The target is a bacterial ferredoxin:thioredoxin reductase.

Target sequence: MAASDNPGLRRRPREQALAQVTRMAEAYVARGPYVFYPDEVRVRNILKGLAKNKEKHGLAYCPCQSEEEVLACGRRWVCPCTPHGEDIARQGYCDCALFASEEFVREYREKKR

Starting binder sequence: SVAERFEEVLAAYEALQALFDRGELTSDSISAASRERYLDAIDELRADPGVSDEQREILSDFEELLVMVQFLQ

All structures here are models, and the effects on binding are computed estimates that have not been tested by experiment.

The first round makes L39→F in the binder's second helix, and the substitution is predicted to be neutral. Leucine rests against the target's R75, and phenylalanine does the same. The larger ring finds no additional partner, so the starting sequence remains the best design so far.

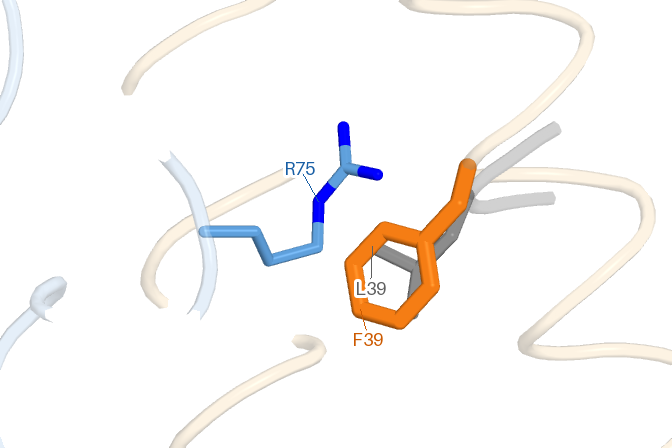
L39→F beside target R75, with the old side chain in gray, the new one in orange and the target in blue. Throughout, dashed lines are the polar contacts of just the one model drawn; only those that persist from model to model count as bonds in the text.

Next comes S60→Y, in the third helix, which leaves the modelled interface about as good as before. Serine sits against L59 in a target loop, and tyrosine extends that contact to the neighboring G58. There is evidently room for a ring, but covering more of the loop brings no clear return, and serine stays.

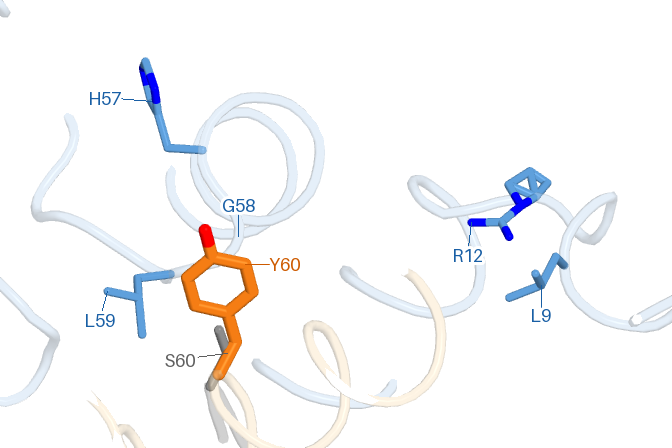
S60→Y, shown with target residues L9, R12, H57, G58 and L59.

With M68→L, further along the third helix, the modelled interface improves. Methionine lies against the target's M24 and Y28; leucine keeps both and also reaches P80, so that one side chain spans a target helix and a nearby loop. Its branched end probably fits this hydrophobic patch better, and it has less flexibility to lose on binding than methionine. The leucine is carried forward into the best design so far.

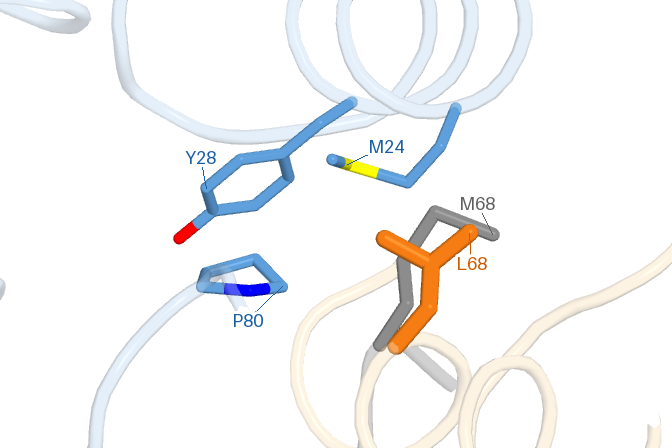
M68→L among the target's M24, Y28 and P80.

F20→Y, in the first helix, is strongly disfavored by the calculation. Both rings lean on R23 and A27 of the target helix, so the contacts alone do not explain the result. One possibility is that the added hydroxyl is partly buried, giving up water without finding a hydrogen-bond partner. Phenylalanine is retained.

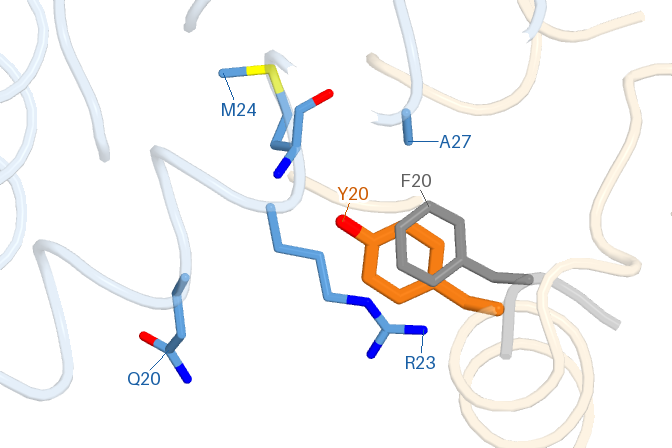
F20→Y with target residues Q20, R23, M24 and A27.

At the binder's C-terminus, Q73→M makes no appreciable difference to predicted binding. Glutamine hydrogen-bonds to the target's R31 through its backbone, including a main-chain to main-chain bond, and methionine preserves this arrangement while adding contact with G32 and P33. The backbone bonds do not need a glutamine side chain, and the extra packing seems to count for little. The substitution is not kept.

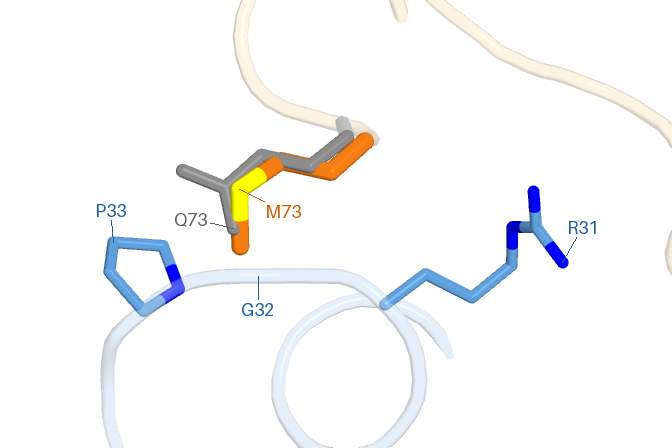
Q73→M next to R31, G32 and P33 of the target.

E63→A, in the third helix, makes the design less likely to bind, by the model. Glutamate lies against the target's L59 and R75 and forms a salt bridge with the arginine, whereas alanine only grazes L59. The surroundings adjust: the binder's E36 and D40 pick up salt bridges to R75, and its R46 settles against L59 and is no longer close to the like charge of R75. These gains do not make up the loss, which suggests that packing and charge pairing from this particular position are hard to replace. E63 stays.

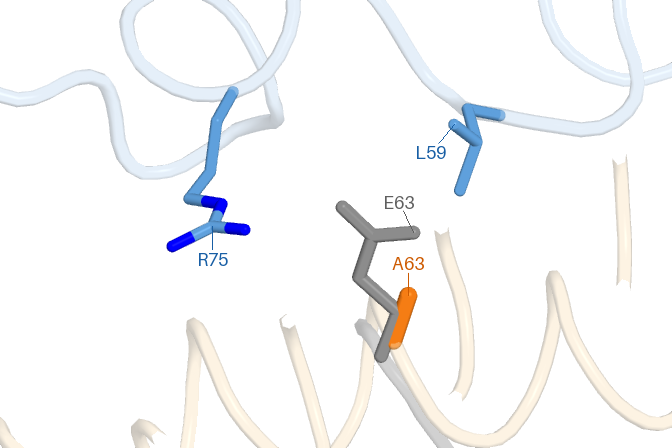
E63→A, with the target's L59 and R75.

The calculation is indifferent to V2→T, at the start of the first helix. Neither valine nor its similarly shaped polar counterpart makes a lasting contact with the target, and the best design so far is unchanged.

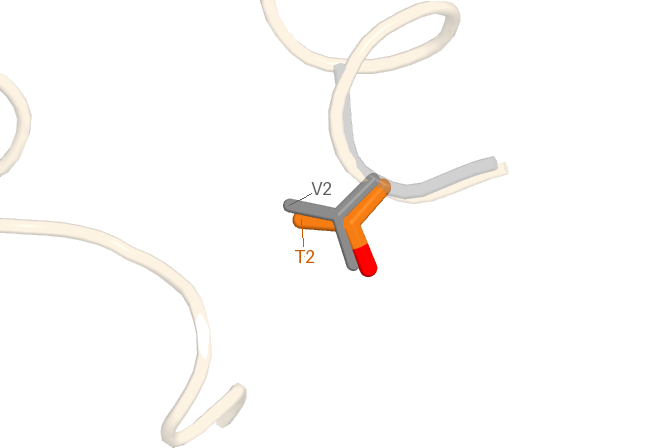
V2→T, with no target residue near enough to be drawn.

The round testing E57→V, early in the third helix, is also predicted to be neutral. This glutamate touches the target's R10 and R12 in the starting model, but it has no persistent partner in the best design so far, and valine finds none either. Its charge appears dispensable for the interface, though removing it offers no advantage, so glutamate remains.

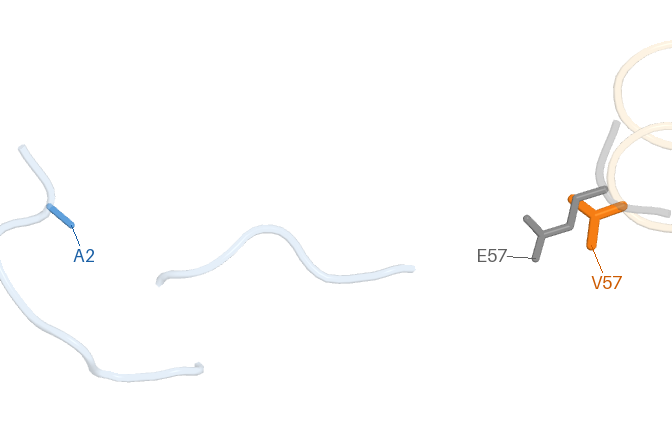
E57→V, shown with A2 of the target.

G50→A, in the loop between the second and third helices, is neither favored nor disfavored by the calculation. Neither residue engages the target steadily. Elsewhere a salt bridge appears between the binder's D61 and the target's R12, but it brings no overall gain, and glycine is kept.

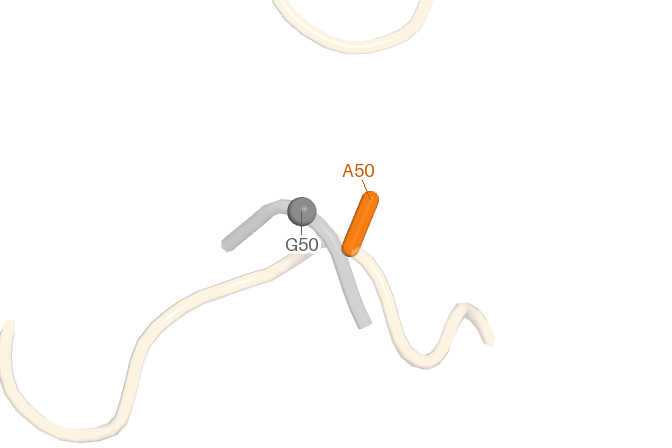
G50→A, with no target residue within drawing distance.

E64→Q, in the middle of the third helix, is predicted to be beneficial. Glutamate contacts the target's K54 and L59, forms a salt bridge with K54 and hydrogen-bonds to the backbone of A60. Glutamine gives up the K54 and L59 contacts but bonds to the backbones of both A60 and C79, while the binder's S60 shifts from target L59 to G58.

An amide can donate a hydrogen bond as well as accept one, which a charged carboxylate cannot, and it costs less to remove from water. That plausibly suits a position between two stretches of target main chain well enough to outweigh the lost salt bridge. Q64 joins L68 in the best design so far.

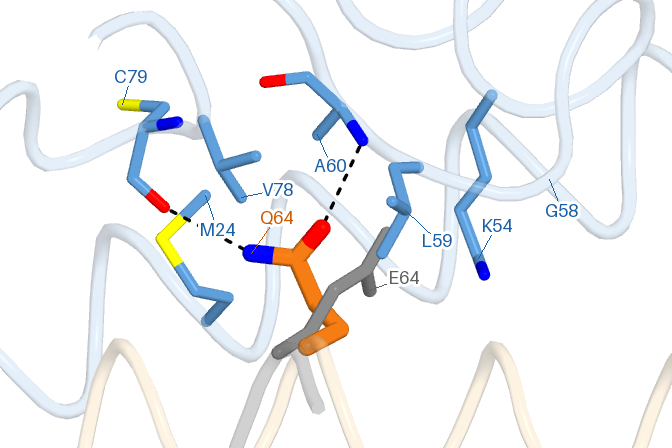
E64→Q amid target residues including K54, L59, A60 and C79.

Back on the second helix, D43→F leaves the design about as likely to bind, by the model. Aspartate forms a salt bridge with the target's R75, and phenylalanine loses it without establishing a stable contact of its own. This bridge seems to matter less than the interactions of the binder's E63 with the same arginine, perhaps because E63 is still there to pair with the charge. Aspartate stays.

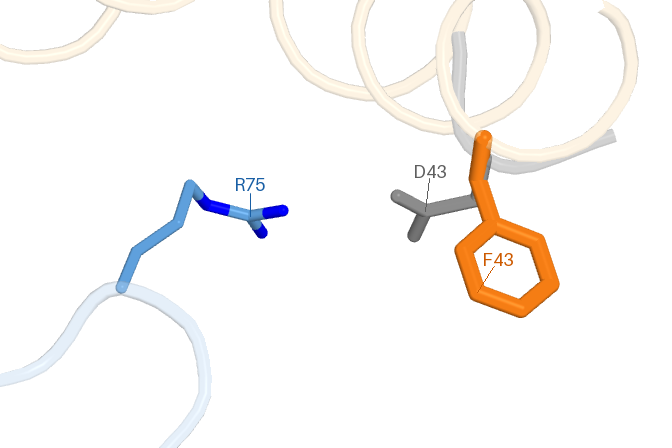
D43→F alongside the target's R75.

Q73→W returns to the C-terminus, with a neutral predicted effect. The backbone hydrogen bonds to target R31 survive, and the indole spreads over R31, G32 and P33. Meanwhile the binder's T26 and L72 both lose their packing against R31, so tryptophan may simply trade one set of contacts for another. As with methionine, more side-chain contact here gives no net benefit, and glutamine remains.

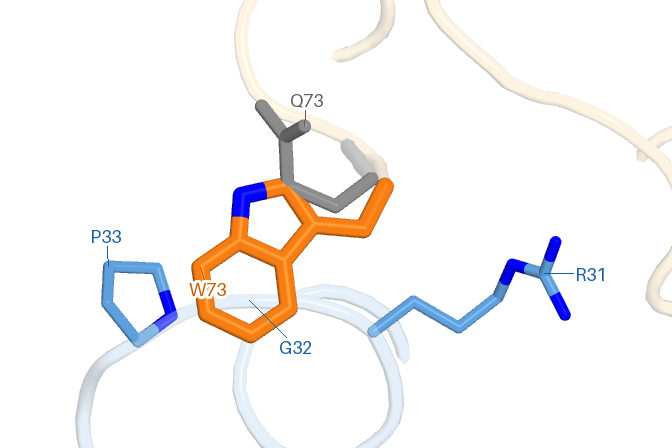
Q73→W with target residues R31, G32 and P33.

After F71→Y, near the end of the third helix, the modelled interface neither improves nor deteriorates. Either ring sits against the target's Y28, P80 and H84, and the variant also gains a backbone hydrogen bond from binder L39 to target R75. The hydroxyl that is so costly at binder position 20 is tolerated here, possibly because it can stay in contact with water. Phenylalanine is retained.

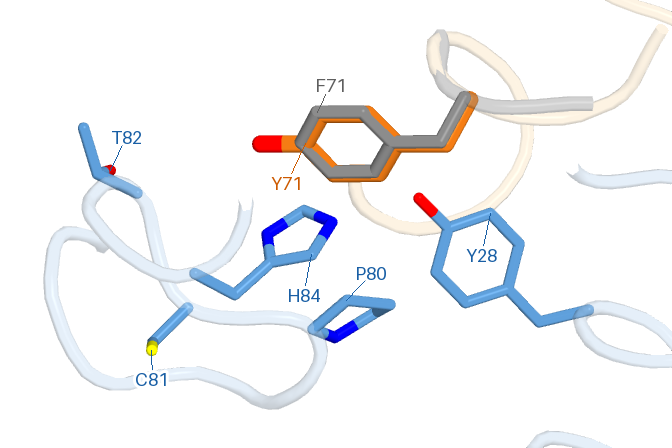
F71→Y, shown with the target's Y28, P80, C81, T82 and H84.

S60→L has essentially no effect on predicted binding. Serine now touches only G58 of the target, and leucine reaches both G58 and L59, much as tyrosine does. With small polar, aromatic and aliphatic residues all faring alike, this looks like a permissive position, and serine is left in place.

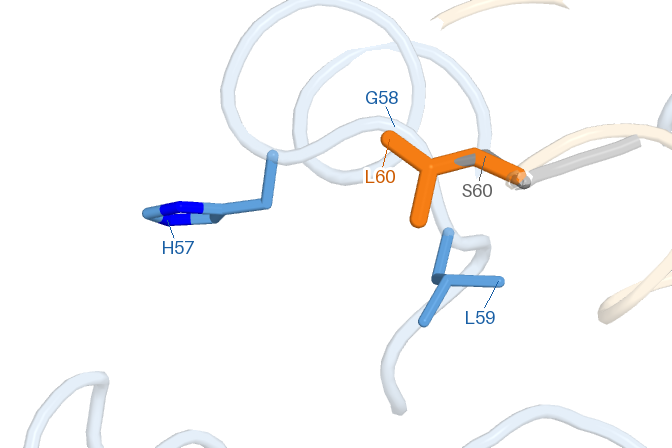
S60→L beside H57, G58 and L59 of the target.

With L68→F, the modelled interface deteriorates sharply. Phenylalanine keeps leucine's contacts with the target's M24, Y28 and P80 and adds A27, but the effects spread. The binder's T26 and L72 no longer rest on target R31, and its E63 stops packing against R75, although its L25 gains a backbone hydrogen bond to R31. The likely reading is that the rigid ring is too bulky for a space that accepts methionine and suits leucine, and that it disturbs the seating of the binder. Leucine stays.

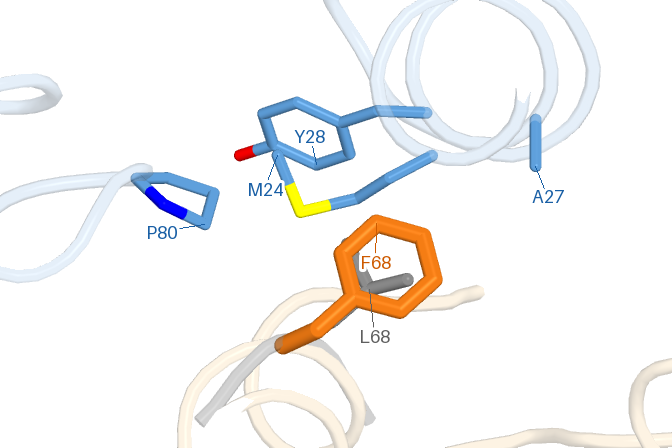
L68→F among target residues M24, A27, Y28 and P80.

At the adjacent position, V67→A is predicted to be deleterious. Valine lies against V78 in a target loop, and alanine still touches it, though with less nonpolar surface to offer. Packing is also lost between binder T26 and target R31 and between binder E63 and target R75, while binder S60 regains contact with L59. Valine's two methyl groups probably help fill the space and hold the helix in position, and the substitution is dropped.

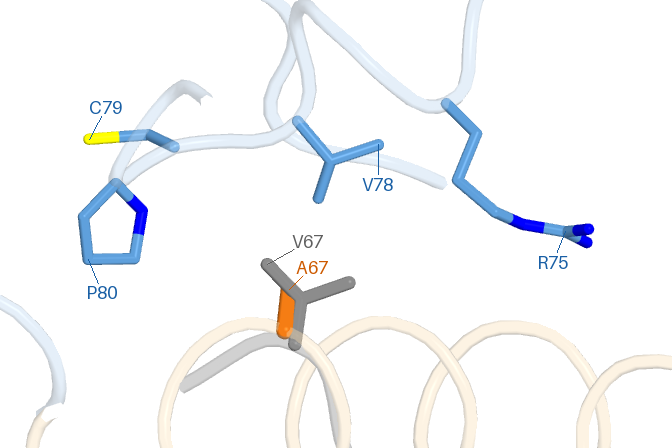
V67→A with the target's R75, V78, C79 and P80.

The best design overall carries E64→Q/M68→L. The calculation favors it strongly over the starting binder, and its interface is predicted with confidence.

Final binder sequence: SVAERFEEVLAAYEALQALFDRGELTSDSISAASRERYLDAIDELRADPGVSDEQREILSDFEQLLVLVQFLQ

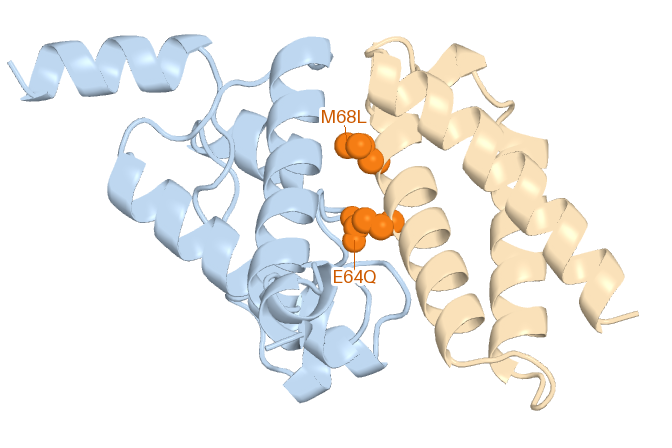
The whole final complex, with the target in pale blue, the binder in pale orange and the side chains changed by E64→Q/M68→L as orange spheres.

What the predictions favor against this target is a closely fitted face on the binder's third helix. Position 68 does best with leucine against the target's M24, Y28 and P80, with methionine a poorer choice and phenylalanine much poorer. Position 67 prefers valine to alanine against target V78, and position 71 accepts either phenylalanine or tyrosine over Y28, P80 and H84. The two polar positions beside this patch call for different chemistry: a neutral amide at 64, bonding to the target backbone at A60 and C79, and a glutamate at 63, lying across target L59 and pairing with R75. On the first helix, the model favors phenylalanine at 20 against the target's R23 and A27.

Around this core, the final model holds target R31 with the backbones of binder G23 and Q73, and pairs binder D21, D43 and D61 with target R23, R75 and K54, respectively, although the D43 bridge appears expendable. Larger side chains at binder positions 39, 60 and 73 are tolerated without predicted gain, as are the changes tried at 2, 50 and 57. The things to avoid, by the model, are a hydroxyl on the ring at 20, an aromatic ring at 68, and trimming 63 or 67 back to alanine.